One Mutation at a Time: A Nanobody Against SoxS Protein

The target is SoxS protein, and the chain used here may be only one domain of it. The binder is a nanobody, a single antibody domain that usually meets its target through three loops, CDR1, CDR2 and CDR3. Residues in both chains are numbered sequentially along the sequences shown, not by an antibody scheme.

Target sequence: MRRRCLPLLAALAAPRARAEEAVASFVMLERHDCPWCRRWLREVGEPAWNGSDLGRRAPLRRVDVAQDLPEDLRHLTAWRFTPTFVLFANGREVGRIIGYQADYFFWQQAEALLARLPPDSNRRDAR

Starting design: DVQLQASGGGSVQAGGSLRLSCVASQNLSSRWFLGWYRQVPGSQRERVALIYREITSYAGSVEGRFTISRDNAKNSIYLQMNNLKPEDSAVYYCRAMSGSEYWGQGTQVTVSS

Backbone model:
């Protein structure tokens, strides 16, 4: 008989009150004069992202890299191409999608990237 | 080579509902990128909804009113459209993508005020 309690815990202690406050955001580093940024906006776009299962977990935040970066992103480095999408969770970078080629590649990359987040508090057990 | 047959369009009054269906000539797996698009004359075809594996996404104008779903056993995808508005009037096309791109022939939705 297998005891599945992998757990943990507990431990964690999961400070109960914060389980659903794991905050993620999906930062799009863009420029106004970037053709691939405009193509992403046309073919995917902010409403479609924010209305997706992925976007509800990590809402889009658009950042124009031609301006000073917001203070909470001032340490962000190493973008050479726009668009670049950076997934943050709890203030830490989880990973990136560099550039845009086509909508289906983008969605595949985004799914893989968000799979690195902790399970959503809304849980998939209802599926 | 996949053929897609869209159906379920028609005329309804604002506030009404319609359910669009799209049947594929071959099996579709969860790895297929599936979607519904719509087009009014003179405009580019615009994405309404997509489904890929467990991911769904909707255009902002239809969020909360439209639901995309699939039935892999019937090689079908669906678009349930509730609380329809006149601006939803368009020809609706289904799209299936897995390396190659396939489009249905379209089904007309007309919503009268």
């Amino acid at each position: 008989m297998r005891r599945r309690c992998l757990p943990l815990l507990a431990a964690l202690a999961a400070p109960r009150a914060r389980a659903e406050e794991a905050v993620a955001s999906f930062v799009m580093l863009e420029r106004h004069d970037c053709p691939w940024c405009r193509r992403w906006l046309r073919e995917v776009g902010e409403p479609a992202w924010n209305g997706s299962d992925l976007g509800r977990r990590a809402p889009l935040r658009r950042v124009d890299v031609a301006q000073d970066l917001p203070e909470d992103l001032r340490h962000l480095t190493a973008w050479r191409f726009t668009p670049t999408f950076v997934l943050f969770a709890n203030g830490r970078e989880v990973g990136r999608i560099i550039g845009y080629q086509a909508d289906y590649f983008f969605w595949q990359q985004a799914e893989a990237l968000l799979a690195r987040l902790p399970p959503d508090s809304n849980r998939r057990d209802a599926r | 080579d996949v053929q897609l047959q869209a159906s379920g369009g028609g005329s309804v009054q604002a506030g009404g509902s319609l359910r669009l269906s799209c049947v594929a000539s071959q099996n579709l797996s969860s790895r297929w990128f599936l979607g519904w698009y719509r087009q009014v004359p003179g405009s580019q075809r615009e994405r309404v909804a997509l489904i890929y594996r467990e991911i769904t996404s909707y255009a902002g104008s239809v969020e909360g009113r439209f639901t995309i779903s699939r039935d892999n056993a019937k090689n079908s995808i669906y678009l349930q459209m509730n609380n329809l508005k006149p601006e939803d009037s368009a020809v609706y096309y289904c799209r299936a993508m897995s390396g190659s791109e396939y489009w249905g022939q379209g089904t007309q939705v007309t919503v009268s005020s």

How the starting design sits is uncertain: the model finds no placement on the target that can be trusted, so no starting contacts can be described with confidence. Structures and binding changes alike are computed predictions, not laboratory observations. Each variant below carries one mutation and is compared with the working design, meaning the best design so far.

The first mutation is Met97Val, in CDR3. It exchanges a long, flexible hydrophobic side chain for a shorter, branched one; what Met97 touches is unknown, for want of a reliable pose. The variant is superior by the score and becomes the working design. Val97 is now modelled against the target's Tyr104, perhaps because a compact hydrophobic group suits that aromatic surface.

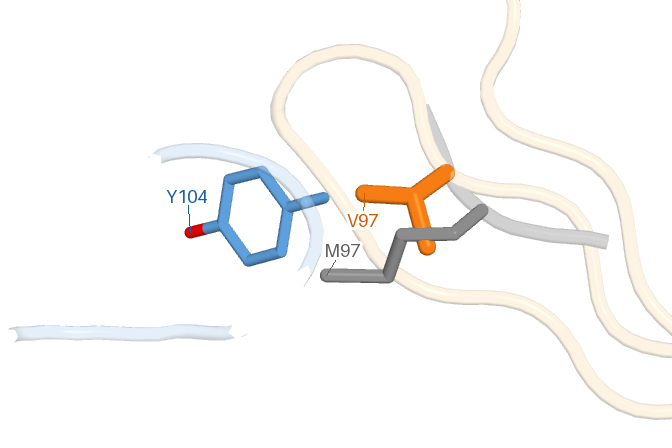
Close-up of Met97Val, with the old side chain in gray, the new one in orange and the target's Tyr104 in blue. Dashes in these pictures mark polar contacts in a single prediction; the text counts only contacts that most of the models share.

Val97Lys returns to the same position, replacing the hydrophobic side chain that rests on the target's Tyr104 with a long, positively charged one. The mutation is predicted to be strongly deleterious, and Val97 stays. The model no longer places the binder reliably. A likely reason is that a charged group gains little from a spot where a hydrophobic one had been in contact.

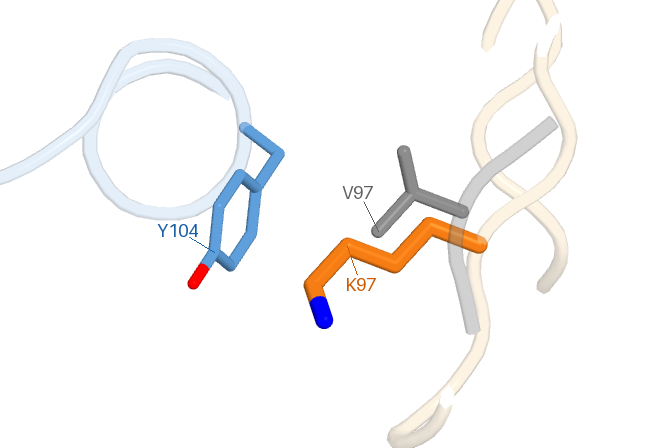
Close-up of Val97Lys beside the target's Tyr104.

Phe33Gly moves to CDR1. Phe33 lies against the target's Asp103, Tyr104 and Trp107, and glycine has no side chain with which to do so. Predicted affinity decreases by a large margin, so Phe33 is retained. Confidence in the pose disappears, which fits the loss of a hydrophobic contact surface.

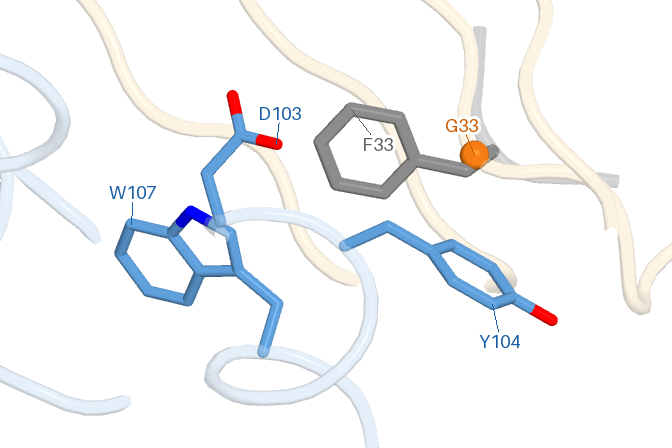
Close-up of Phe33Gly near the target's Asp103, Tyr104 and Trp107.

In CDR2, Tyr52 makes contact with the target's Gln108 and Glu111. Tyr52Asp puts a small, negatively charged side chain there instead. The variant is far inferior by the score, and the working design is unchanged. Again no dependable pose remains; repulsion between the new aspartate and the target's Glu111 may contribute, as may the loss of the aromatic ring.

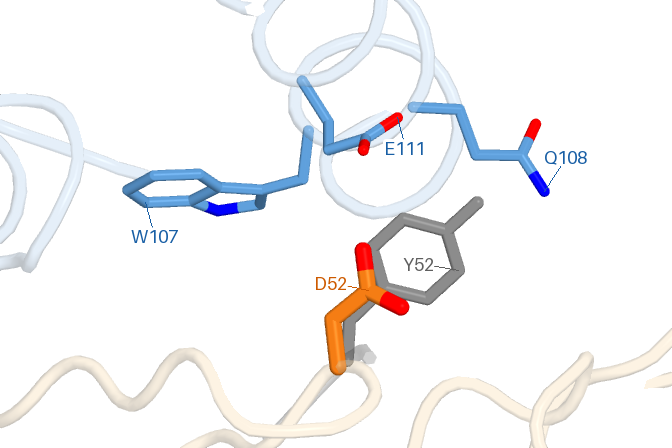
Close-up of Tyr52Asp, laid onto the earlier design's pose, with the target's Trp107, Gln108 and Glu111.

Thr56Asp also falls in CDR2. The backbone of Thr56 hydrogen-bonds to the target's Asp53, and the mutation brings a negative charge to that position. It is predicted to be deleterious, though less severely than the changes just described, and Thr56 is kept. Asp56 has no steady contact with the target, and neighboring Ser57 loses its contact with the target's Ser52. Two negative charges near each other would be expected to repel.

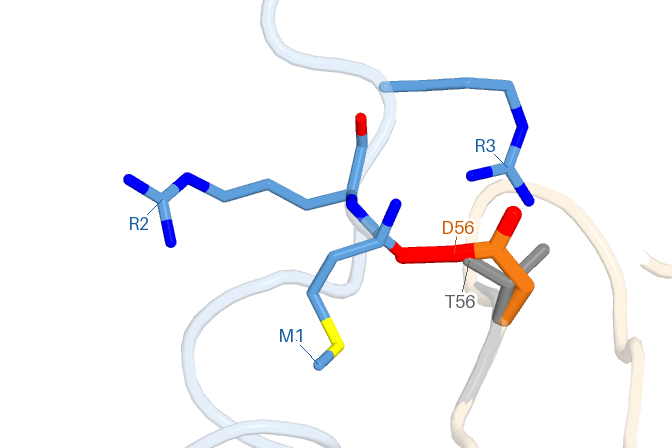
Close-up of Thr56Asp, with the old binder laid onto the new pose and the target's Met1, Arg2 and Arg3 drawn.

Ser57 itself is small and well connected: its side chain hydrogen-bonds to the backbone of the target's Ala48 and touches the target's Ser52 and Trp107. Ser57Arg substitutes a much larger, charged side chain. Predicted affinity drops sharply, and the working design keeps Ser57. The binder loses its reliable placement, plausibly because arginine is too bulky for a site that a small polar residue had filled.

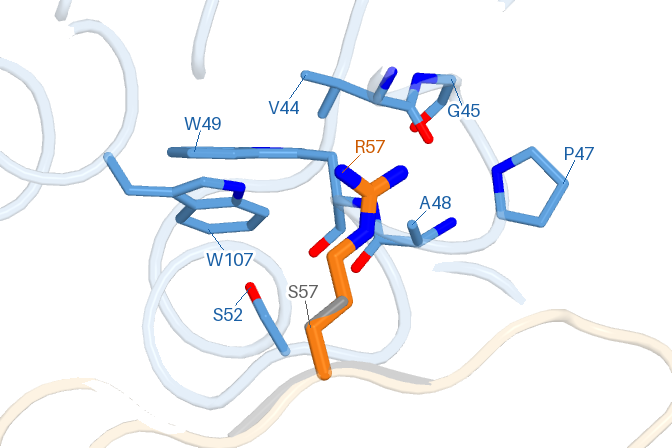
Close-up of Ser57Arg, laid onto the earlier design's pose, with target residues including Ala48, Ser52 and Trp107.

Arg53, in CDR2, forms a salt bridge with the target's Glu111. Arg53Ser gives up the charge but keeps a polar group. The change is predicted to be neutral, and Arg53 remains in the working design. Ser53 hydrogen-bonds to Glu111, and the binder's Tyr52 gains a hydrogen bond to the same residue. These polar contacts may make up for the lost salt bridge.

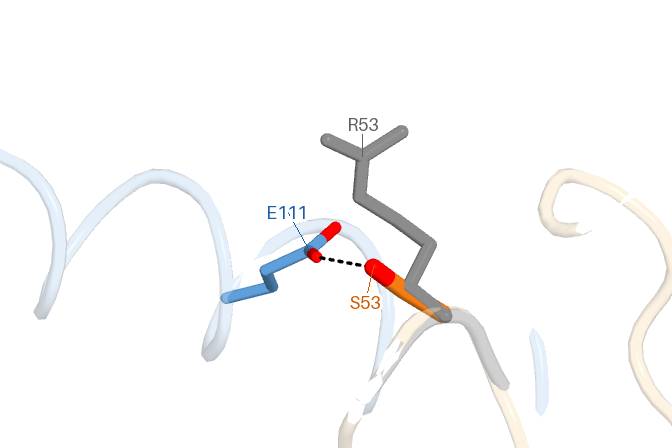
Close-up of Arg53Ser beside the target's Glu111.

Beside it, Glu54 makes only slight contact with the target's Asp53. Glu54Ile trades its negative charge for a hydrophobic side chain. By the score the two designs are practically level, so Glu54 is not replaced. Ile54 touches Asp53 just as lightly, while the backbone hydrogen bond from Thr56 to Asp53 is lost. A side chain with so little contact probably has little influence.

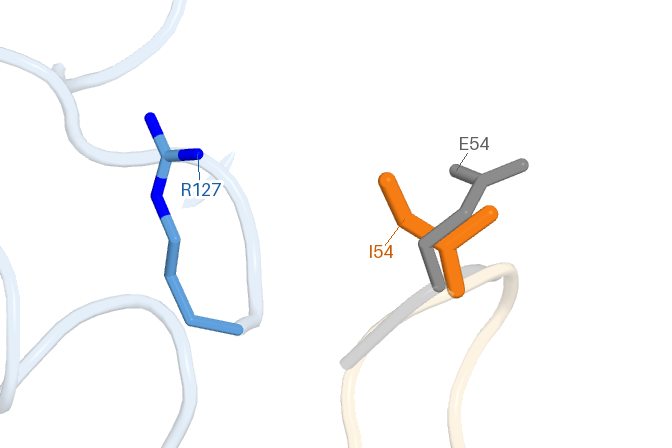
Close-up of Glu54Ile, with the target's Arg127 drawn.

Tyr52Leu revisits the position that contacts the target's Gln108 and Glu111, this time with a hydrophobic side chain that has neither ring nor hydroxyl. The mutation is predicted to be beneficial, and Leu52 enters the working design. It now sits against the target's Trp107 and Gln108. Elsewhere Phe33 loses its contact with the target's Asp103, and Ile55 its contact with Trp107. The hydrophobic match between Leu52 and Trp107 may help, but the contacts do not show why it outweighs those losses.

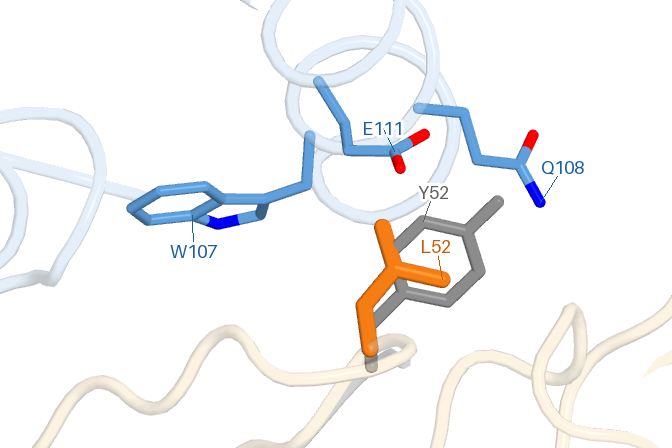
Close-up of Tyr52Leu among the target's Trp107, Gln108 and Glu111.

With Leu52 in place, Phe33 still touches the target's Tyr104 and Trp107. Phe33Val shortens it to a compact hydrophobic residue. Predicted affinity increases, and Val33 is carried forward. Val33 contacts Tyr104 alone, but the backbone of Arg31 gains a hydrogen bond to the target's Gln108, and Leu52 reaches the target's Glu111. The smaller side chain may leave its neighbors room to settle closer.

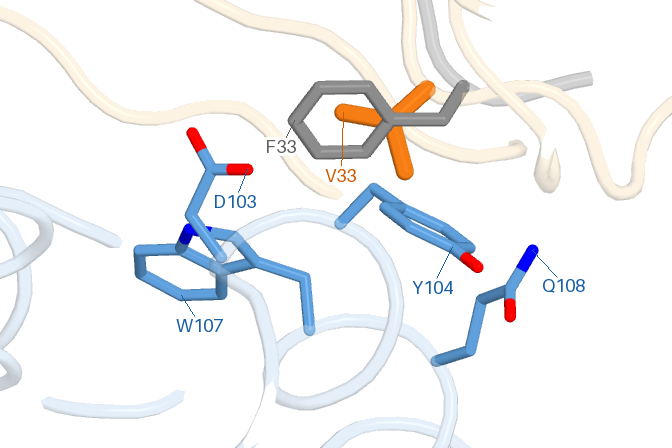
Close-up of Phe33Val with the target's Asp103, Tyr104, Trp107 and Gln108.

Ser98, in CDR3, has only faint contact with the target's Tyr104 and Gln108. Ser98Asn supplies a longer polar side chain ending in an amide. The variant is superior by the score, so the working design now has Asn98. The new residue hydrogen-bonds to Gln108, a reasonable pairing of two polar amides, and its greater length probably helps it get there.

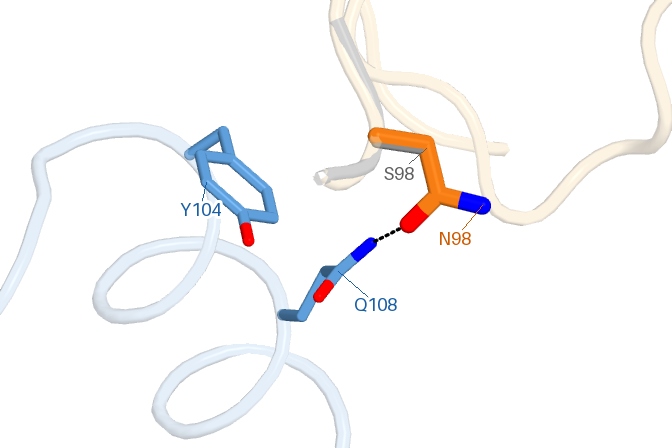
Close-up of Ser98Asn beside the target's Tyr104 and Gln108.

Val97Tyr tests an aromatic side chain where Val97 rests on the target's Tyr104. It is predicted to be highly deleterious, and Val97 stays in place. No trustworthy pose survives. Since tyrosine could in principle stack on another ring, its size is the likelier problem.

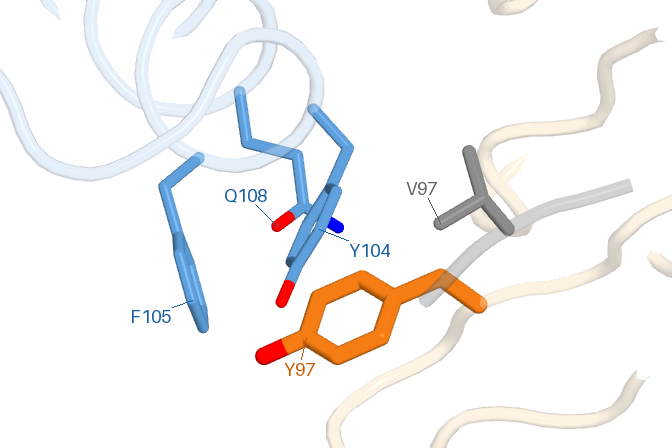
Close-up of Val97Tyr near the target's Tyr104, Phe105 and Gln108.

Val33Tyr restores an aromatic ring at position 33, where valine now touches the target's Tyr104. By the score the variant is far inferior, and Val33 is retained. Tyr33 does contact both Tyr104 and the target's Trp107, and Ile55 gains the target's Glu111. Yet Arg47 loses the target's Ala48, Leu52 loses Glu111, and Ile55 loses the target's Asp53. More contact at one position seems to cost contact around it, perhaps because the larger ring crowds its neighbors.

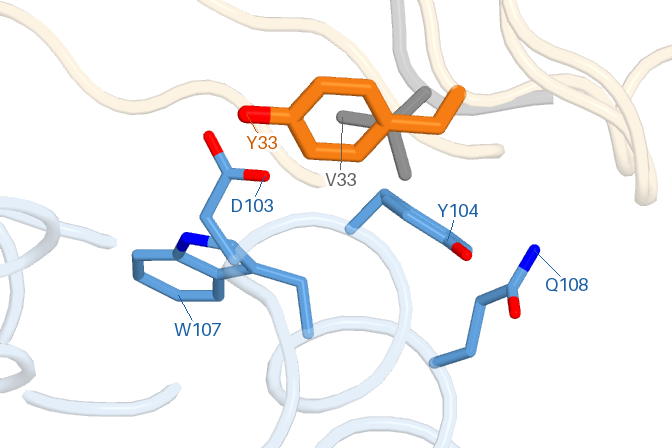
Close-up of Val33Tyr with the target's Asp103, Tyr104, Trp107 and Gln108.

Tyr58, at the end of CDR2, meets the target's Gly51 through a hydrogen bond between the two backbones. Tyr58Val removes the aromatic ring. The predicted effect is neutral, and Tyr58 remains. Val58 makes the same backbone bond, which suggests that the side chain matters little here.

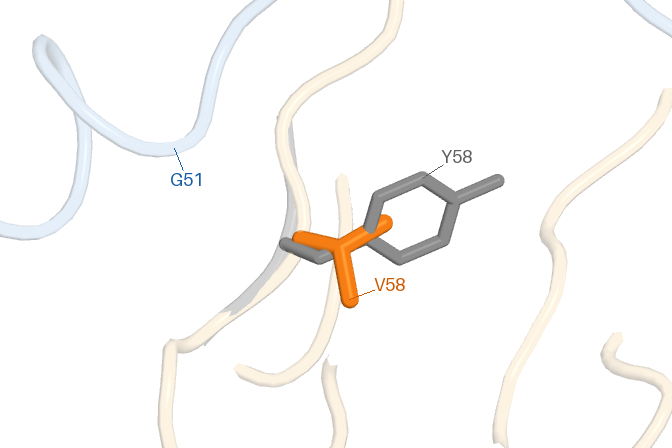
Close-up of Tyr58Val beside the target's Gly51.

Ile55, in CDR2, lies against the target's Asp53 and Leu54. Ile55Met keeps the hydrophobic character but makes the side chain longer and more flexible. Predicted affinity increases, and Met55 joins the working design. Met55 gives up Asp53, holds on to Leu54 and adds the target's Trp107. A reasonable inference is that the extra reach brings it onto a large hydrophobic surface.

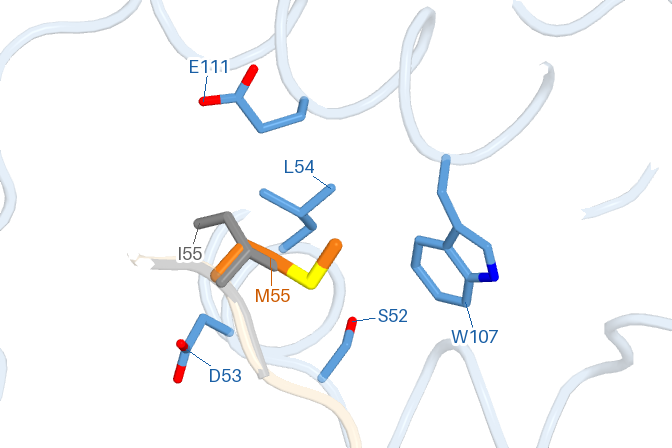
Close-up of Ile55Met with target residues including Asp53, Leu54 and Trp107.

Arg53His offers another replacement for the arginine that is salt-bridged to the target's Glu111. Its ring is shorter, and often uncharged at neutral pH. The score barely distinguishes this variant from the working design, which keeps Arg53. His53 both hydrogen-bonds to Glu111 and lies against it, so a different polar contact may do much the same work.

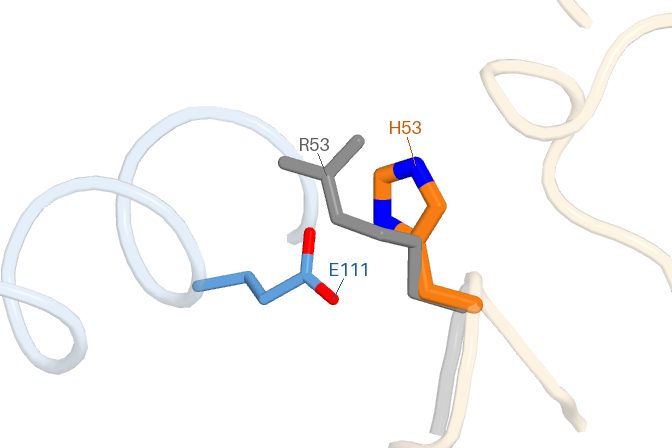
Close-up of Arg53His beside the target's Glu111.

Thr56 now has several hydrogen bonds to the target's Asp53, at least two of them involving its own backbone. Thr56Pro introduces a ring that ties the side chain to the backbone. Predicted affinity falls steeply, and Thr56 is kept. The model cannot place the variant with confidence. Proline is rigid and has less backbone hydrogen-bonding capacity, which would be a handicap here.

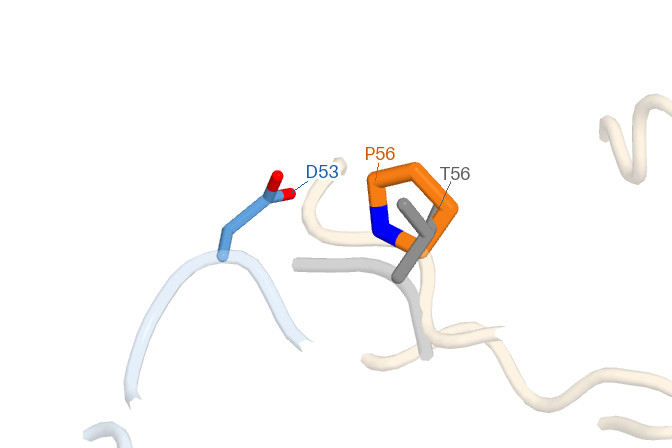
Close-up of Thr56Pro, laid onto the earlier design's pose, with the target's Asp53.

Glu54Asp shortens the side chain that lightly touches the target's Asp53 while preserving its negative charge. It is predicted to be neutral, and Glu54 stays. Asp54 has the same slight contact, so there is little at the interface for the mutation to alter.

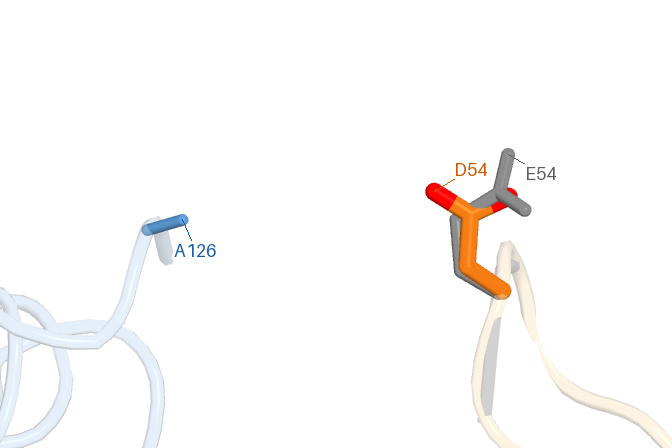
Close-up of Glu54Asp, with the target's Ala126 drawn.

Arg95, at the start of CDR3, forms a salt bridge with the target's Asp103. Arg95Tyr replaces the positive charge with an uncharged aromatic ring. The variant is far inferior by the score, and Arg95 is retained. The reliable pose is gone, as might follow from losing the charge that pairs with Asp103.

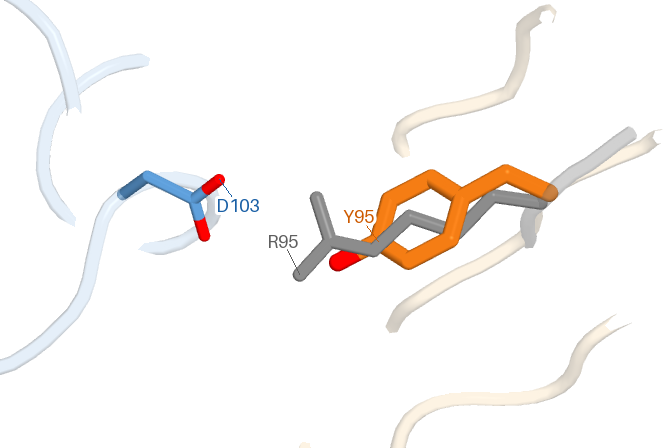
Close-up of Arg95Tyr, laid onto the earlier design's pose, with the target's Asp103.

The best design overall is therefore the starting nanobody with Met97Val + Tyr52Leu + Phe33Val + Ser98Asn + Ile55Met. It is far superior to the start by the score, and its modelled pose is confident.

Final design: DVQLQASGGGSVQAGGSLRLSCVASQNLSSRWVLGWYRQVPGSQRERVALILREMTSYAGSVEGRFTISRDNAKNSIYLQMNNLKPEDSAVYYCRAVNGSEYWGQGTQVTVSS

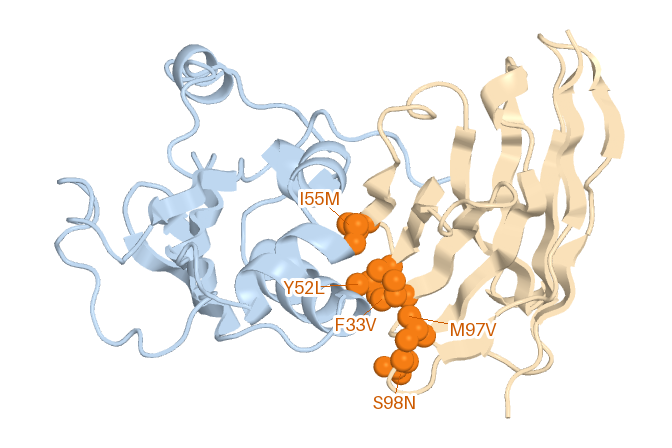
The whole final complex, with the target in pale blue, the binder in pale orange and the side chains that differ from the start as orange spheres.

What does this target want from a binder? The predictions favor compact hydrophobic residues against its Tyr104: valine at binder positions 33 and 97, where tyrosine fares badly at both, glycine fails at 33 and lysine at 97. Around the target's Trp107 they favor leucine at 52 and methionine at 55, while aspartate at 52 is to be avoided. Polar and charged partners matter too: asparagine at 98 for the target's Gln108, and arginine at 95 for its Asp103. Position 53 is more tolerant, since arginine, serine and histidine all find a way to engage the target's Glu111.

In the stretch facing the target's Ala48 to Asp53, the predictions favor keeping threonine at 56, with neither proline nor added negative charge, and a small serine at 57 rather than arginine. Position 58 works through its backbone and accepts valine or tyrosine, and position 54 has little effect in the changes tried. The final model also shows Arg47 and Leu50 touching the target's Ala48 and Trp107 respectively, and Glu63 salt-bridged to its Arg56, but none of these three was mutated, so their importance remains open.